# Editing a nanobody against a Photorhabdus penicillin-binding protein

A loop phenylalanine, ringed by nanobody side chains, was the most distinctive residue of this site on a penicillin-binding protein from Photorhabdus. Beside it lay strands bearing both hydrophobic and charged residues.

Target, possibly a single domain of the protein: MPPLRVTFIPYNSLEDVDDVINNYINENPDVWDEPENNFGIITIIYNGDLTEHELENEVEGILEASVVVEPI

Starting nanobody: QVQLVETGGGLVQAGGSLRLSCAASGSISSLHLMGWFRQAPGKEREFVATIIVSTGITYYADSVKGRFTISRDNGKNMVYLQMHSLKPEDTAIYYCAAHRARTSRGERSSDYWGQGTQVTVSS

Predicted complex (target, then binder):
Amino acid sequence: MPPLRVTFIPYNSLEDVDDVINNYINENPDVWDEPENNFGIITIIYNGDLTEHELENEVEGILEASVVVEPI
Amino acid sequence: QVQLVETGGGLVQAGGSLRLSCAASGSISSLHLMGWFRQAPGKEREFVATIIVSTGITYYADSVKGRFTISRDNGKNMVYLQMHSLKPEDTAIYYCAAHRARTSRGERSSDYWGQGTQVTVSS
């Protein structure tokens, strides 16, 4: 499966983003790369077997943010 | 590999408007994010606004939300920052920036910066 990029675009500035994201990815550390926070945008690479739509549904609501999932 | 050139800075009275432009050239087809940062004298550089290149979705710092708008042209070589309701605390050097995201585990992302353009808001 090709990797997917998950991009979180916060609705408003967020607090404790690192804690929330790290807690989430540590539940499945084999499939998630380390997150990056650049330009106020949070990006994580996914290496597992979920499809784009399945992954979008899986990560929806983790942050108060809109989500874009795209192949890379 | 990416060159960014800002224009449009200047002196404006409080309450006024100004539009900054950023021309991008070089290896720009794979950029993930473009945006604006600013730095006032004696302060750290701070995030202002971002646009996601692939989708056009935008994100703003709380201090400028509702007053500033980031946008791109159809050719995707130009990024703009439209500023309204300017305040003296918006006085800063404004930098255009671009981010090339990594595509796999172990790769490094890259950031590119323009030289900056001065915006001065008089009271």

The structures were modelled and every verdict on binding is a prediction drawn from them, with nothing measured. Numbering is sequential along each chain rather than by an antibody scheme.

That phenylalanine, target Phe39, initially met the nanobody's Leu33, Phe37, Phe47, Thr50, Ala97 and His99. Each variant was built on and compared with the parent sequence, meaning the best design up to that point.

## 1. Position 50 in CDR2

T50I was predicted to bind worse and was dropped. Thr50 had rested against target Phe39 and Ile41 and hydrogen-bonded to the Phe39 backbone. Isoleucine kept the nonpolar contacts but had no hydroxyl for the bond, and the nanobody's framework also lost hydrogen bonds to target Asn12 and Ser13. The polar losses or the extra bulk may have been responsible.

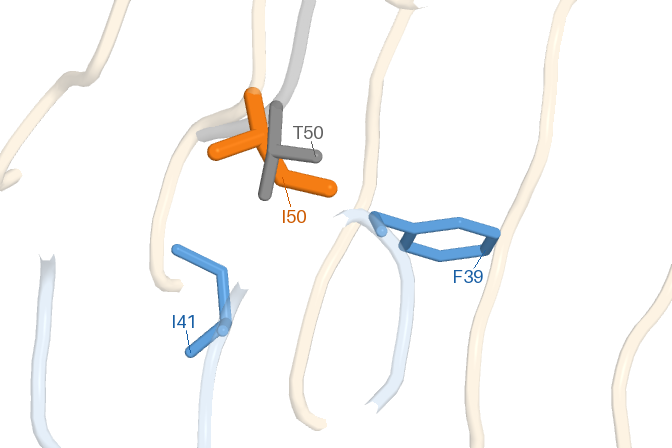
T50I beside target Phe39 and Ile41, with the old side chain gray, the new one orange and target residues blue. Here and below, any dashes link polar atoms that lie close in one sampled model; only those that persist from model to model count as bonds in the text.

## 2. Edits across the three CDRs

M34I+T58V+H99Y+R102L was a poorer predicted binder and was not kept. Nanobody positions 34 and 58 were marginal to the interface. In CDR3, Tyr99 preserved the histidine's contacts and added a hydrogen bond to target Glu36, but Leu102 gave up the arginine's hold on the target's Glu34 backbone and Ile45. That loss was a plausible cause, though it was not isolated.

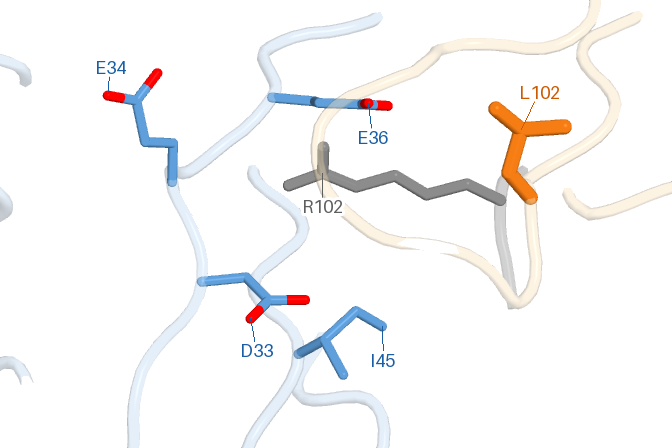
R102L near target Asp33, Glu34, Glu36 and Ile45.

## 3. Position 57 in CDR2

The calculation favored I57L, which entered the parent sequence. Ile57 had leaned on target Ile9, whereas leucine only grazed Ile9 and Val68, so its own contacts did not explain the gain. The benefit may have been indirect: nanobody Ile52 now reached target Ile41, and Arg102 formed a salt bridge with target Glu36.

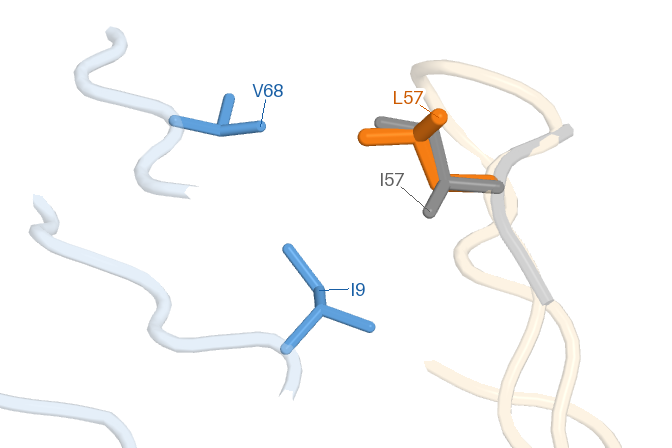
I57L with target Ile9 and Val68.

## 4. Position 59 and three CDR3 sites

Y59L+R102G+S104T+D111A was predicted to bind far worse and was discarded. No reliable bound arrangement emerged, so only the old contacts could guide interpretation. Tyr59 in CDR2 had covered target Pro10, Gly40 and Ile41, while Arg102 had engaged target Glu34, Glu36 and Ile45. Removing these large side chains probably mattered more than changing the peripheral Ser104 and Asp111.

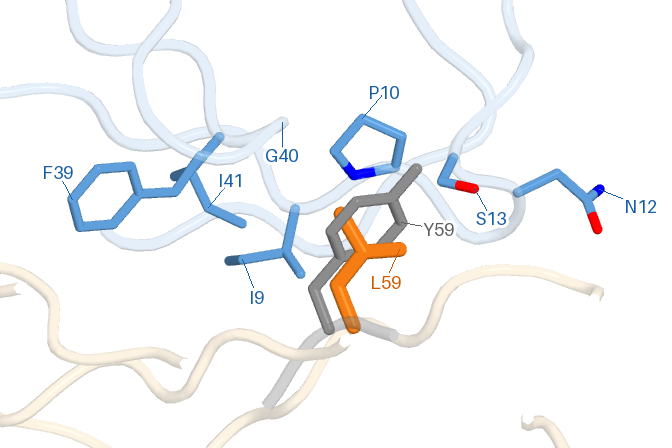
Y59L among target Ile9, Pro10, Gly40 and Ile41.

## 5. Position 52 in CDR2

I52L was expected to be a stronger binder and joined I57L in the parent sequence. Isoleucine had touched target Ile9 and Ile41; leucine, branching farther from the backbone, lay against Thr7 and Val68 instead. Nanobody Tyr59 also gained contact with target Ser13 and a hydrogen bond to the Leu14 backbone, suggesting a better seating on the strands. Thr50 lost its bond to the target's Phe39 backbone, so that bond was evidently dispensable here.

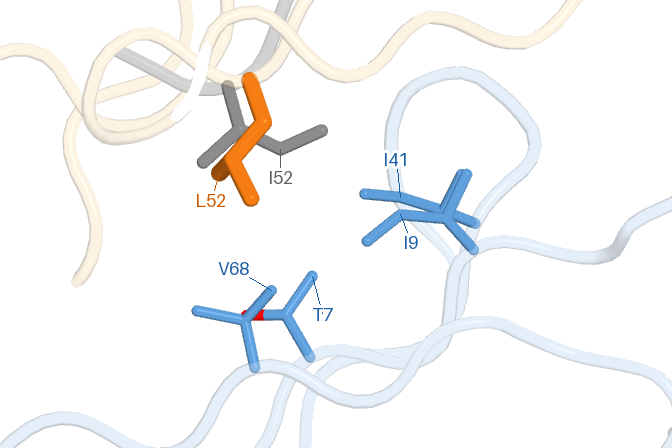
I52L with target Thr7, Ile9, Ile41 and Val68.

## 6. Position 107 in CDR3

E107S was predicted to be harmless but no help, and the parent sequence stood. Neither glutamate nor serine made lasting contact with the target, which probably explained why removing the charge mattered so little.

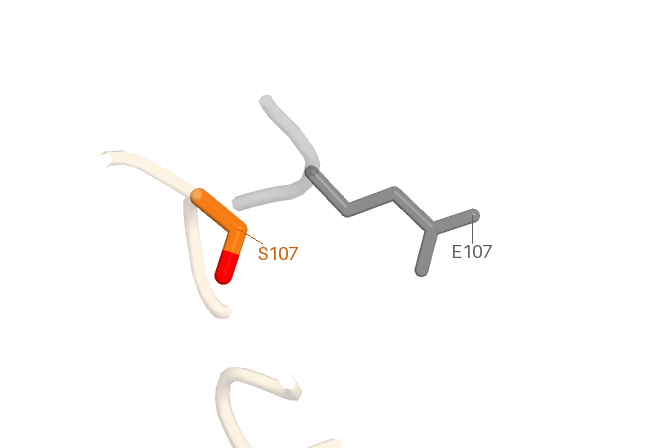
E107S, with no target residue close enough to be drawn.

## 7. Position 35 in CDR1

G35W left predicted binding about the same and was not adopted. Glycine had scarcely reached target Phe39, while tryptophan lay against both Asn38 and Phe39. However, nanobody Leu33 and Thr50 lost their contacts with Phe39, so the large ring seemed to replace existing packing more than add to it.

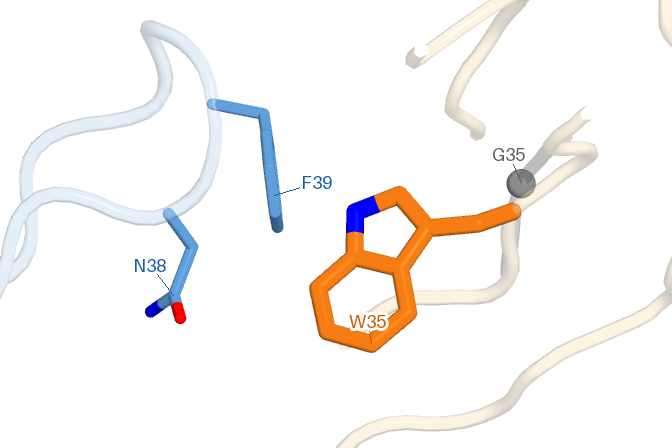
G35W against target Asn38 and Phe39.

## 8. Positions 32, 35, 59 and 111

H32N+G35L+Y59F+D111N was heavily disfavored by the calculation and was rejected. The complex could not be modelled with confidence. His32 in CDR1 had contacted target Arg5 and hydrogen-bonded to Thr7, and Tyr59 had bonded to the target's Leu14 backbone. A shorter side chain at 32 and a missing hydroxyl at 59 could each have contributed; Gly35 and Asp111 had offered little contact to lose.

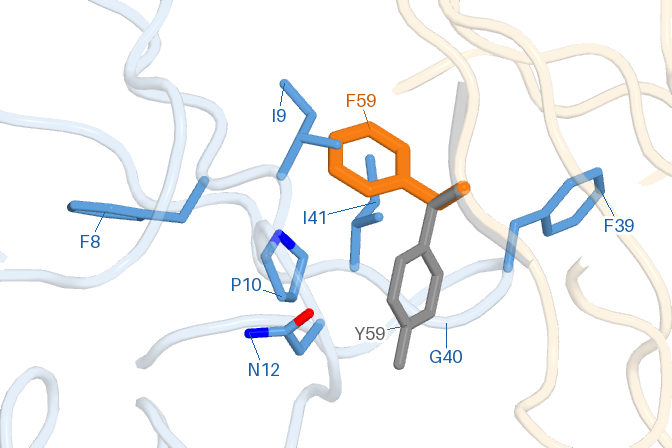
Y59F near target Pro10, Asn12, Gly40 and Ile41, with the variant laid onto the earlier design's pose.

## 9. Position 108 in CDR3

R108E made no real difference to predicted binding, so the parent sequence was retained. Neither side chain engaged the target consistently. Even a charge reversal was tolerated, presumably because the position lay outside the interface.

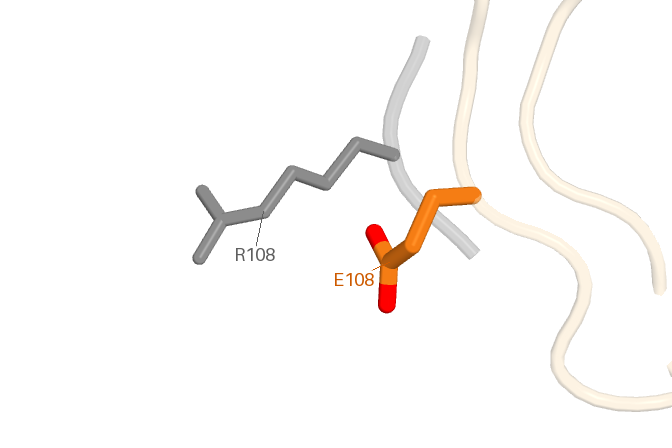
R108E, with no target residue within drawing range.

## 10. Position 98 in CDR3

The calculation was indifferent to A98G, and it was left out. Alanine and glycine both merely brushed target Phe39, so the methyl group apparently contributed little. Farther along the loop, Ser104 gained a hydrogen bond to the target's Ile72 backbone while Arg102 lost contact with target Ile45.

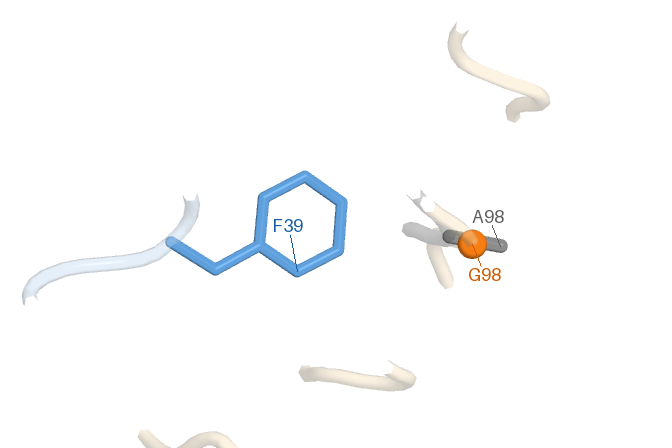
A98G beside target Phe39.

## 11. Positions 59, 98, 99 and 102

Y59F+A98L+H99S+R102Y was a much poorer predicted binder and went no further. It yielded no trustworthy model of the complex. His99 had contacted target Asn38 and Phe39, hydrogen-bonding to the former, and Arg102 had paired with target Asp33. Serine has less reach than histidine, and tyrosine lacks arginine's charge. With the Tyr59 hydroxyl also gone and bulk added at 98, no single edit could be blamed.

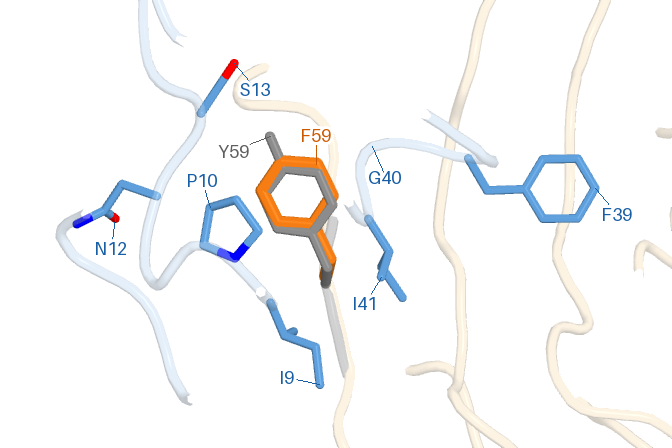
Y59F near target Pro10, Ser13, Gly40 and Ile41.

## 12. Two sites each in CDR2 and CDR3

T55A+L57I+E107S+R108E was expected to bind about as well as the parent sequence, which stayed in place. Alanine loosened position 55's contact with target Val68, while the restored Ile57 kept target Ile9 and added Ser66. Positions 107 and 108 remained clear of the target. Leucine's earlier advantage at 57 may therefore have depended on its neighbors, or been offset here.

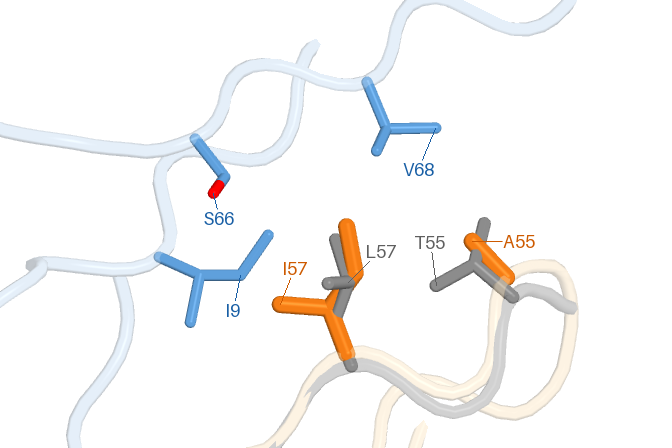
L57I and T55A with target Ile9, Ser66 and Val68.

## 13. Positions 59, 99, 101 and 111

Y59F+H99Y+A101P+D111N was predicted to be very harmful and was set aside. Phe59 kept the tyrosine's packing but lost its bond to the target's Leu14 backbone. Tyr99 hydrogen-bonded to target Glu36, where histidine had bonded to Asn38. Pro101 touched target Arg5 as alanine had, and Asn111 stayed peripheral. These modest changes did not readily explain so large a drop, although proline might have constrained CDR3 unfavorably.

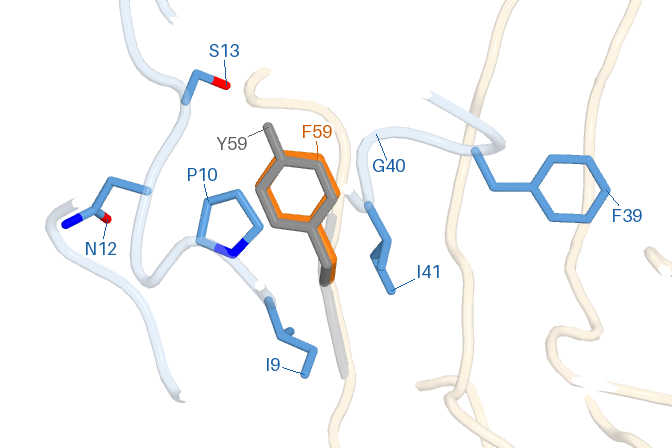
Y59F with target Pro10, Asn12, Ser13, Gly40 and Ile41.

## 14. Positions 35, 55, 101 and 107

G35W+T55A+A101D+E107S was a better predicted binder, and all four edits passed into the parent sequence. Trp35 again covered target Asn38 and Phe39, Ala55 only skimmed target Val68, and Ser107 made no lasting contact. In CDR3, Asp101 turned alanine's simple contact with target Arg5 into a salt bridge, despite lying near the like-charged target Glu36. The other three edits had appeared in neutral variants, making this charge pair the likeliest contributor, though A101D was never tested alone.

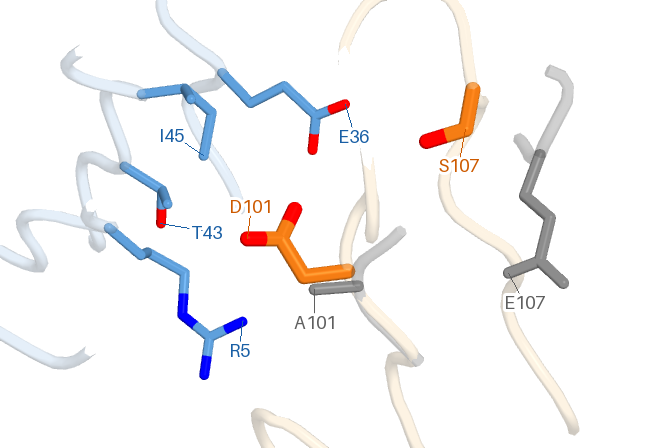
A101D and E107S, with target Arg5, Glu36, Thr43 and Ile45.

## 15. Positions 33, 35, 59 and 109

L33D+W35R+Y59L+S109L was expected to be a far weaker binder and was not carried forward. Its placement on the target was too uncertain to interpret. The CDR1 edits put charges where Leu33 had met target Ile41 and Trp35 had met target Asn38 and Phe39, and burying charge against nonpolar surface is usually costly. The Tyr59 ring also went, as did the Ser109 hydroxyl that had bonded to target Glu36, leaving several possible causes.

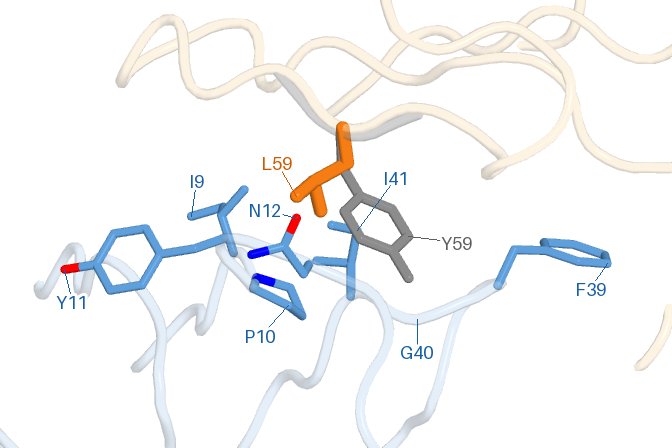
Y59L near target Pro10, Tyr11, Gly40 and Ile41, with the variant overlaid on the earlier design's pose.

## 16. Position 54 in CDR2

S54I was disfavored by the calculation, so serine stayed. Ser54 had hydrogen-bonded to target Glu70, whereas isoleucine made only a glancing contact. A carboxylate gains little from a hydrocarbon neighbor, and the new contact between nanobody Ala55 and target Val68 apparently did not compensate.

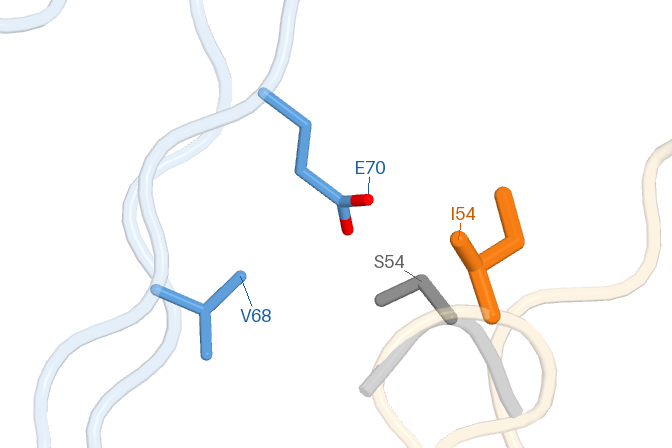
S54I beside target Val68 and Glu70.

## 17. Position 101 in CDR3

D101K was predicted to bind much worse, and aspartate was retained. Lysine reached target Thr43 and Ile45 and formed a salt bridge with Glu36, but it replaced the Arg5 salt bridge with a positive charge beside that arginine. Nanobody His99 also lost its hydrogen bond to target Asn38, and Arg102 its bond to the target's Glu34 backbone. Complementing Arg5 without disturbing the loop seemed to matter more than touching additional residues.

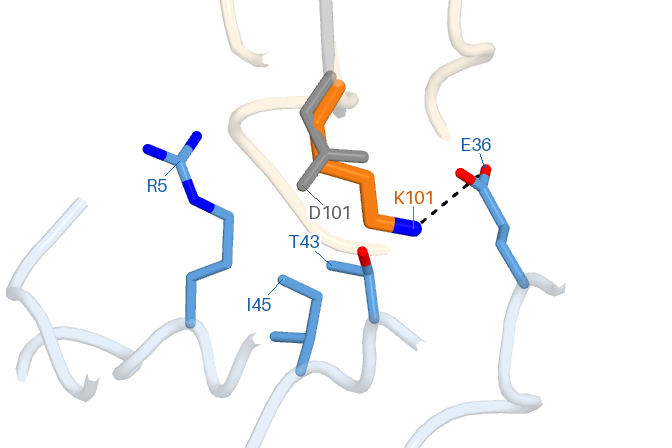
D101K among target Arg5, Glu36, Thr43 and Ile45.

## The resulting design

Variant 14 was the best overall, carrying G35W+I52L+T55A+I57L+A101D+E107S relative to the start. It was predicted to bind far better than the starting nanobody, with a confidently modelled interface.

Final sequence: QVQLVETGGGLVQAGGSLRLSCAASGSISSLHLMWWFRQAPGKEREFVATILVSAGLTYYADSVKGRFTISRDNGKNMVYLQMHSLKPEDTAIYYCAAHRDRTSRGSRSSDYWGQGTQVTVSS

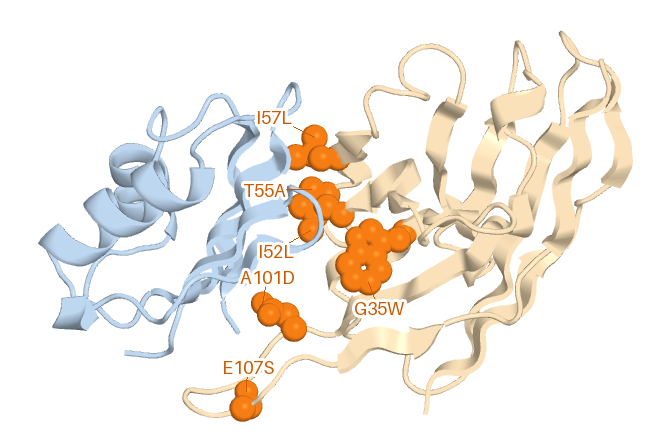
The whole final complex, with the target pale blue, the nanobody pale orange and side chains that differ from the start as orange spheres.

## What this target wants

The predictions favored a nonpolar center. Nanobody Trp35, Phe37 and Phe47 surrounded target Phe39, although tryptophan alone brought no gain, while Leu33 and Thr50 met target Ile41. Leucine at 52 suited the strand surface of target Thr7, Ile9 and Val68, and position 57 accepted leucine or isoleucine against Ile9. Tyr59 covered target Pro10, Ser13, Gly40 and Ile41. Every variant replacing it fared far worse in the calculation, but always with other edits, so keeping it was prudent rather than proven necessary.

Around that center, the predictions favored matched polar partners, most clearly aspartate at 101 for target Arg5 and serine at 54 for target Glu70. The best design also kept His32 for target Thr7, His99 for target Asn38, and Arg102, Arg105 and Ser109 for the target's acidic Asp33 and Glu36. Nanobody positions 107 and 108 tolerated changes of charge. The changes to avoid, by these predictions, were lysine at 101, isoleucine in place of the small hydroxyl side chains at 50 or 54, and replacing several established contact residues at once.